# A nanobody against methionine sulfoxide reductase MsrA

Our target was MsrA from Alphaproteobacteria, an enzyme that repairs oxidized methionine. The site was largely helical, with some loop, and mixed aromatic side chains with arginines and cysteines.

Target sequence: MKNYFLHTLLYALIVFLPQLTLASERIAYFGGGCFWCTEADFAKIAGVQDVVSGYMGGHVVNPAYTDVSKGTTGHYEIVKVVYDDKKVSFENLVQAFWRMIDPTDGDGSFCDRGQQYSSVIFYNSDRQKLVSTKALKALDASGKFLKPVATKVLAAEAFYPAEEHHQNYAKKNPIRYKFYRSRCGRDDFINQHWKGDDKVYR

Starting nanobody: EVQLVESGGGQVETGGSLRLSCQASGSIFSKLIMAWFRQRPGKEREFVATIIPVNGRTTYGSSVKGRFTISRDNAKSTVYLQMNSLKPEDTAVYYCYAISRAEDSWGQGTQVTVSS

Structure prediction before any mutation:
């Protein structure tokens, strides 16, 4: 009876331990304006396993895209980033995020105007809060930009996935996506401020 | 659905000017990014100019910058392309293009021919 119980406990621990260590997935939430663009950009990062476009921070439960676009829901357009924290750190994700956005724009992002398109980090732990706050302070103090950093750091709330046709938009609609992204000046802004700094994606 | 009707094409001599118009209907014009593309003989369709709705910011293709001006009139739901100092290499079919987060559409095109 003791040997069977010890063998059963060891087998359960071995099965749990390998599955627990192999399941080191983490979740981070970022809003960088048009979630087509932030979805595509985060998907390039080595160690990012999945990126889901959606909404967070507003008062409407289960919001529709059309209502979020009107700016009446309080939601941000955001991405849920699923990542392997053995391959990429949350710190690295925040550094990459700065290279995706205009962090000084408090009223939108490039072509898209309104609070729902402004930049935000939604933290889901005390560690993410600390890392995000330190990174924001360091960016603001760096003198990198002529205006103050306007990015918000807020506690995560319920995440609402966006409609299926918004998911993987850059892949599903490459011509329309490429035109929209290239003409709204996001890449020109990034190149102006970060010129050639693509090591955050590796 | 947005529908686009171009007008103002035609034949002009080198150094001349033309103004293209594109009237949009079936959508909220003030939310549309408006653009002009062209397809020169034997070439792929290429970008000419765009104007964004939020602040009217414009962007131009390198071959037309300084000679062409895009503008919009929201009251008339119309975008314009003023083409000055025209060259034979500007001979093309010019297409109006409209895009928002919700939809996109192409016009049927208008022919511009610049003679030597």
């Amino acid at each position: 009876m003791k040997n069977y119980f010890l063998h059963t406990l060891l087998y359960a621990l071995i099965v749990f331990l390998p599955q627990l260590t192999l399941a080191s997935e983490r979740i981070a939430y970022f809003g960088g304006g048009c979630f087509w663009c932030t979805e595509a950009d985060f998907a390039k990062i080595a160690g990012v396993q999945d990126v889901v476009s959606g909404y967070m921070g507003g008062h409407v439960v289960n919001p529709a895209y059309t209502d979020v676009s009107k700016g009446t829901t309080g939601h941000y357009e955001i991405v849920k980033v699923v990542y392997d924290d053995k391959k990429v750190s949350f710190e690295n994700l925040v550094q990459a995020f700065w290279r995706m956005i205009d962090p000084t724009d408090g009223d939108g992002s490039f072509c898209d105007r309104g609070q729902q398109y402004s930049s935000v980090i939604f933290y889901n732990s005390d560690r993410q809060k600390l890392v995000s706050t330190k990174a924001l302070k360091a960016l603001d103090a760096s003198g990198k930009f002529l205006k103050p950093v306007a990015t918000k750091v807020l506690a995560a709330e319920a995440f609402y996935p966006a409609e299926e046709h918004h998911q993987n938009y850059a892949k599903k609609n490459p011509i329309r996506y490429k035109f929209y992204r290239s003409r709204c000046g996001r890449d020109d802004f990034i190149n102006q401020h970060w010129k050639g700094d693509d090591k955050v994606y590796r | 659905e947005v529908q686009l009707v171009e007008s103002g094409g035609g034949q002009v001599e080198t150094g001349g000017s033309l103004r293209l118009s594109c009237q949009a209907s079936g959508s909220i014009f003030s939310k549309l990014i408006m653009a002009w593309f062209r397809q020169r003989p034997g070439k792929e369709r290429e970008f000419v100019a765009t104007i964004i709705p939020v602040n009217g910011r414009t962007t131009y293709g390198s071959s037309v910058k300084g000679r062409f001006t895009i503008s919009r009139d929201n009251a008339k739901s119309t975008v314009y392309l003023q083409m000055n100092s025209l060259k034979p290499e500007d001979t093309a079919v010019y297409y109006c293009y409209a895009i928002s987060r919700a939809e996109d559409s192409w016009g049927q095109g208008t022919q511009v021919t610049v003679s030597s």

Every structure and outcome here was computed, not measured. Numbering runs sequentially along each chain, with no antibody scheme.

A script chose the swaps, all on the nanobody. Each variant was built from, and compared with, the best design so far, which I'll call the incumbent.

## R101E

We began in CDR3, where R101 lay against the target's C34, W36, Y65 and Y180, hydrogen-bonded to Y65 and R176, and formed a salt bridge with E77. Reversing its charge was predicted to improve binding, and this variant became the incumbent.

E101 gave up Y180 and R176 and sat near the like-charged E77, but it kept Y65 and gained a hydrogen bond to the target's F35 backbone. That bond, which suits a carboxylate, may have outweighed the losses.

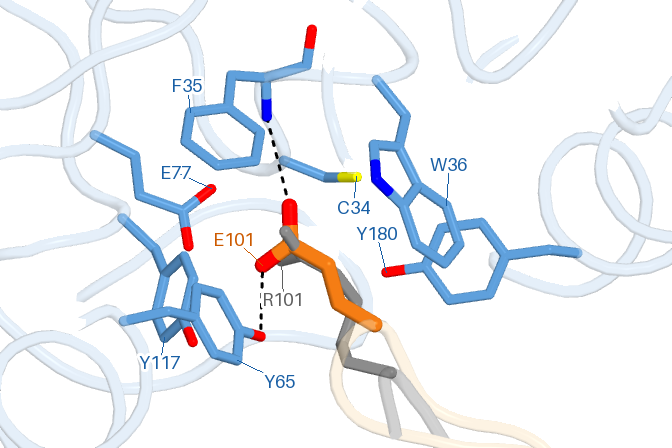
R101E beside the target's C34, F35, W36, Y65, E77 and Y180, with the old side chain gray, the new one orange and target residues blue. The close-ups each come from a single predicted structure, whose polar contacts are dashed; the description keeps to bonds found in a majority of the models.

## I52T and S100N

In CDR2, I52 touched the target's C111 and R183, while S100 in CDR3 only grazed W36 and Y180. With both swapped, predicted affinity decreased, and the incumbent stayed.

T52 reached only C111, N100 remained peripheral, and the nanobody's I33 lost C111. Looser packing there might have contributed, but neither swap could be blamed individually.

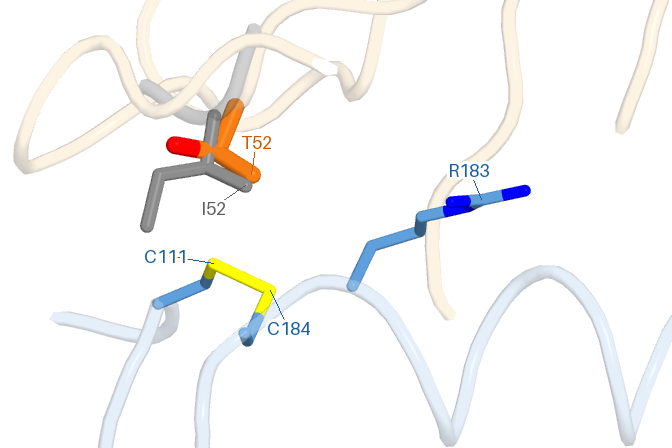
I52T with the target's C111, R183 and C184.

## I52Q

The same isoleucine, still against C111 and R183, next became glutamine. This swap was expected to enhance affinity and was carried forward.

Q52 also touched only C111, so losing R183 at this position was not necessarily costly. A long polar side chain may suit these partly charged surroundings, though the contacts did not explain the gain.

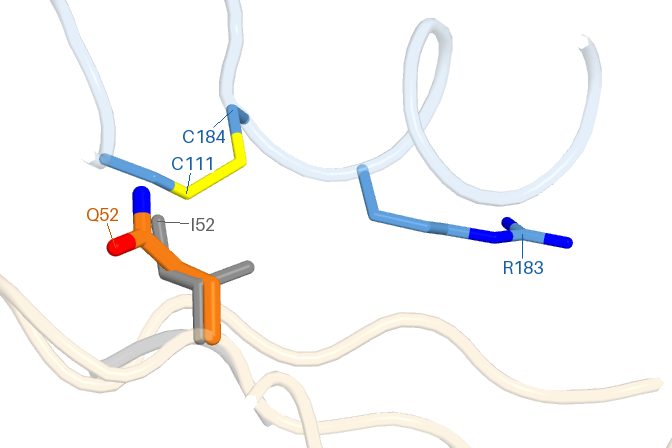
I52Q with the target's C111, R183 and C184.

## K31R and A102G

K31 in CDR1 hydrogen-bonded to both the side chain and backbone of the target's S69, and A102 in CDR3 rested on Y65. Together, the swaps were predicted to improve binding, and both were kept.

R31 retained only the backbone bond. G102 merely brushed the target, but its neighbor E101 gained a backbone hydrogen bond to Y65. Perhaps glycine let the loop settle, although the credit belonged to the pair.

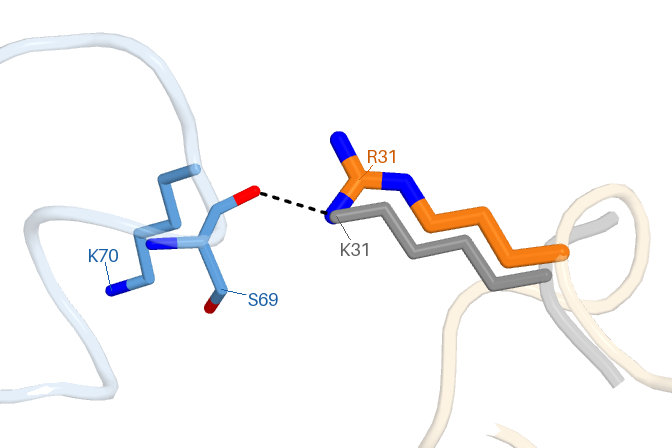
K31R with the target's S69 and K70.

## S100E and D104E

Here glutamate replaced both S100, at the fringe of the target's W36 and Y180, and D104, which was salt-bridged to R176. Predicted affinity fell sharply, and the variant was discarded.

The complex could no longer be modelled with confidence. Crowding negative charge around the nanobody's E101 and E103 may have disturbed CDR3, but either swap could have been responsible.

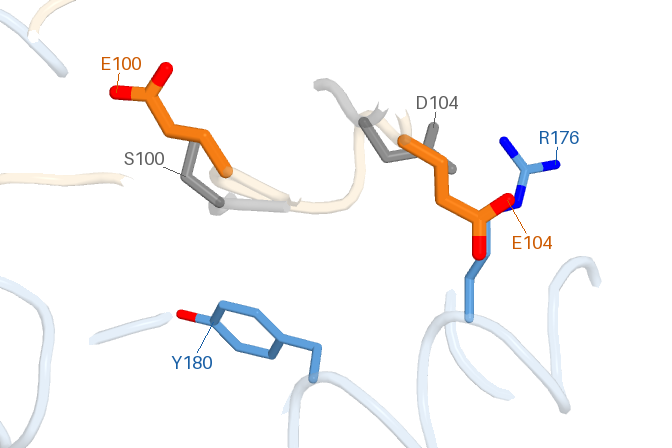
D104E and S100E, laid onto the earlier design's pose, with the target's R176 and Y180.

## R31G

What about removing the side chain that held the target's S69 backbone? Glycine at 31 was predicted to impair binding severely, so arginine stayed.

G31 made no lasting contact. CDR2 also shifted: Q52 traded the target's C111 for R183 and C184, and V54 lost R113. I would infer that R31 helped position the wider interface.

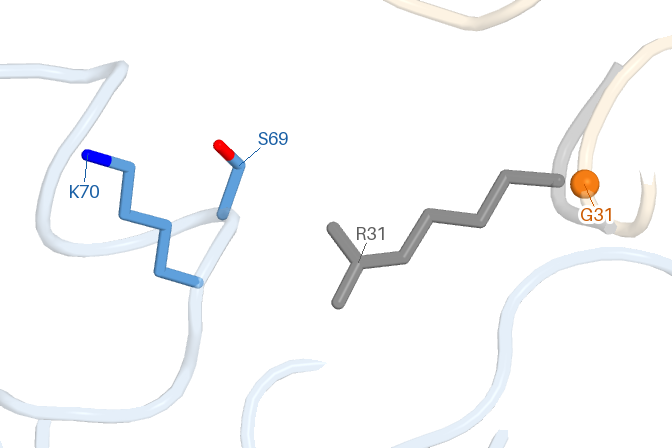
R31G with the target's S69 and K70.

## R31S

Serine was then tried in place of that arginine and its bond to S69. It was expected to reduce affinity, though less drastically than glycine, and was not kept.

S31 also found no stable partner. Serine can donate a hydrogen bond, but it was probably too short to deliver one here.

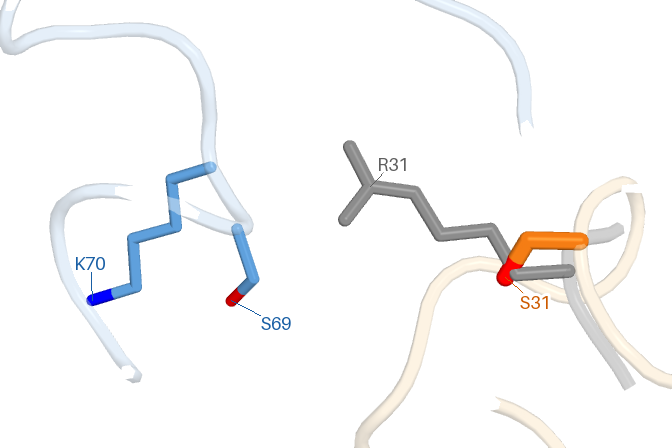
R31S with the target's S69 and K70.

## R31D and G102N

This variant exchanged R31, the partner of the target's S69, along with G102, which lightly touched W36, Y65 and H166. Predicted affinity dropped steeply, leaving the incumbent in place.

No reliable binding arrangement emerged. Aspartate is short and cannot donate a side-chain hydrogen bond when charged, which fit the other results at 31, but asparagine might also have strained CDR3.

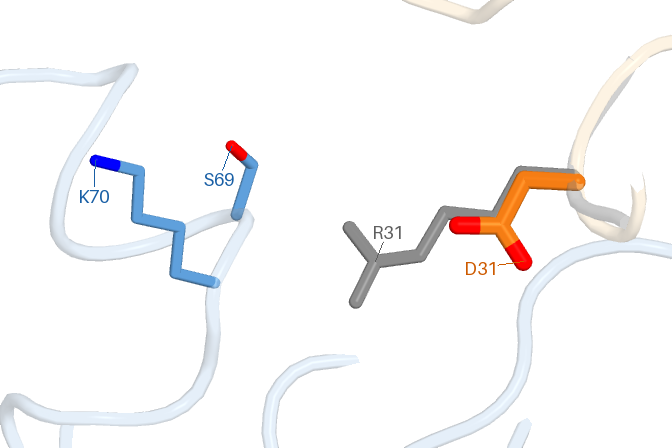
R31D, laid onto the earlier design's pose, with the target's S69 and K70.

## Y97H

At the base of CDR3, Y97 leaned on the target's F179. Histidine there was predicted to impair binding heavily and was rejected.

The modelled docking became uncertain. A smaller, more polar ring probably made a poorer partner for phenylalanine, though an effect on the nanobody's own structure was also possible.

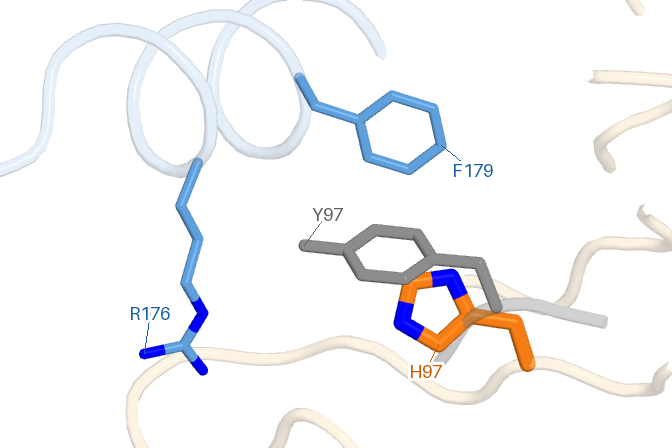
Y97H with the target's R176 and F179.

## T50S and D104W

T50 in CDR2 lay against the target's R183, and D104 held its salt bridge with R176. Predicted affinity increased with these swaps, giving us a new incumbent.

S50 now hydrogen-bonded to R183, perhaps because losing a methyl group freed its hydroxyl to turn. W104 lay against R176 without the salt bridge. This variant alone could not separate their contributions.

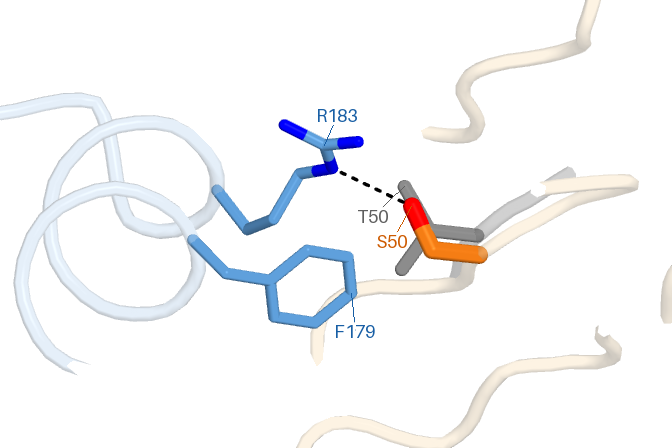
T50S with the target's F179 and R183.

## W104D

Next, the tryptophan resting on the target's R176 went back to aspartate. Predicted affinity was essentially unchanged, and the incumbent kept W104.

The salt bridge returned, while the nanobody's I99 lost the target's Y180. Arginine can pair with either a carboxylate or an aromatic face, and here they seemed interchangeable. That pointed to T50S as the likely source of the previous gain.

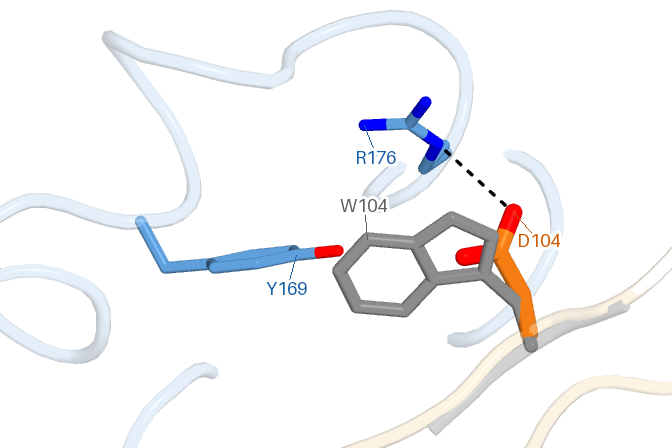
W104D with the target's Y169 and R176.

## Q52T and S100N

Threonine now replaced Q52, which touched the target's C111, and asparagine again replaced S100, at the edge of W36 and Y180. The pair was expected to leave affinity about the same and was not adopted.

T52 touched C111 and C184, and the backbone bond to Y65 passed from E101 to G102. The nanobody's I33 lost C111, and F47 lost R183. The same residues had fared worse earlier, so their effect seemed to depend on context, and losing the I33 contact could not be the whole explanation.

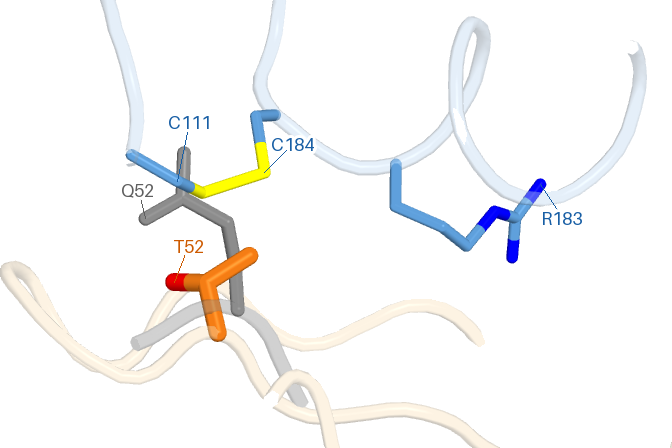
Q52T with the target's C111, R183 and C184.

## A35V

The nanobody's A35 sat against the target's F179. Enlarging it to valine was predicted to impair binding, so alanine remained.

V35 still touched F179, and the contacts offered no explanation. A branched side chain may have crowded a space shared with the nanobody's aromatic residues.

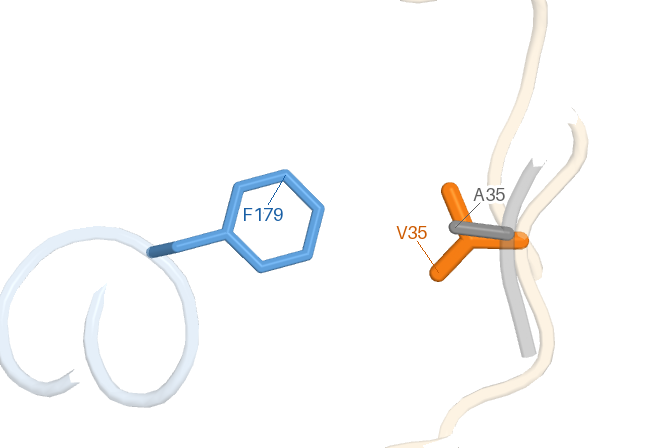
A35V with the target's F179.

## I33P

In CDR1, I33 nestled among the target's C111, Y180, R183 and C184. Proline was expected to reduce affinity greatly and was set aside.

There was no dependable model of this complex. Proline probably both removed central packing and distorted the backbone, since it constrains the chain and lacks an amide hydrogen.

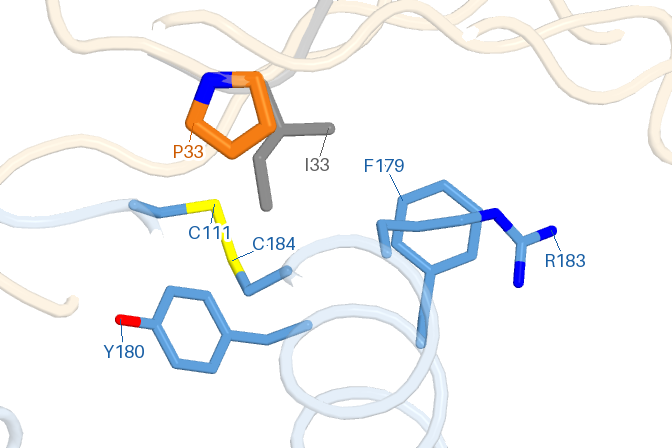
I33P, laid onto the earlier design's pose, with the target's C111, F179, Y180, R183 and C184.

## P53V

P53 in CDR2 rested on the target's C111. With valine there, predicted affinity decreased, and the incumbent held.

V53 made no persistent contact. Q52 gained the target's C184 and R183 backbone, and R31 added a bond to S69, but S50 lost its bond to R183. Proline's rigidity may have kept CDR2 properly shaped.

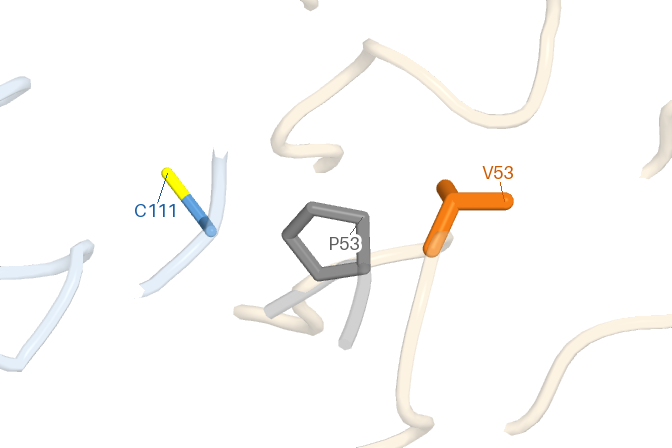
P53V with the target's C111.

## What this target wants

The best design carried K31R, T50S, I52Q, R101E, A102G and D104W. It had a confidently modelled interface and was predicted to bind far better than the start.

Final nanobody: EVQLVESGGGQVETGGSLRLSCQASGSIFSRLIMAWFRQRPGKEREFVASIQPVNGRTTYGSSVKGRFTISRDNAKSTVYLQMNSLKPEDTAVYYCYAISEGEWSWGQGTQVTVSS

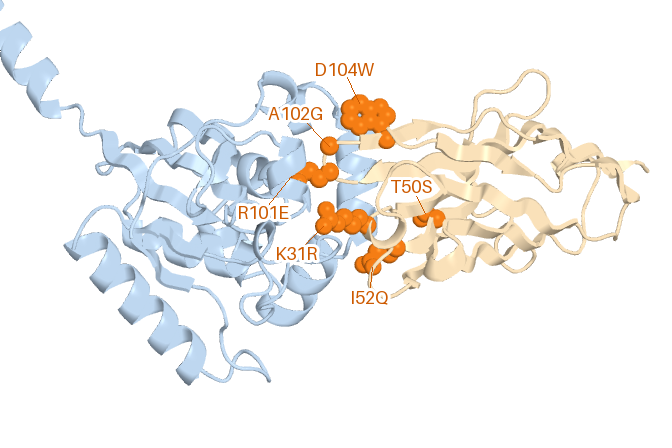
The final complex, with the target pale blue, the nanobody pale orange and side chains that differ from the start as orange spheres.

The predictions favored a hydrophobic center: isoleucine at nanobody position 33 against the target's C111 and Y180, and tyrosine at 97 with a small alanine at 35 against F179. The nanobody's F37, F47 and I99 also covered F179, and its R57 paired with the target's D188, but these were never varied.

Around that center, they favored a long hydrogen-bond donor at 31 for the target's S69, serine at 50 for R183, glutamine at 52 and proline at 53 beside C111, and glutamate at 101 for F35 and Y65. Glycine at 102 was supported only together with R31. At 104, tryptophan and aspartate served R176 about equally.

They argued against short side chains at 31, proline at 33, valine at 35 or 53, histidine at 97, and glutamates at 100 and 104 together.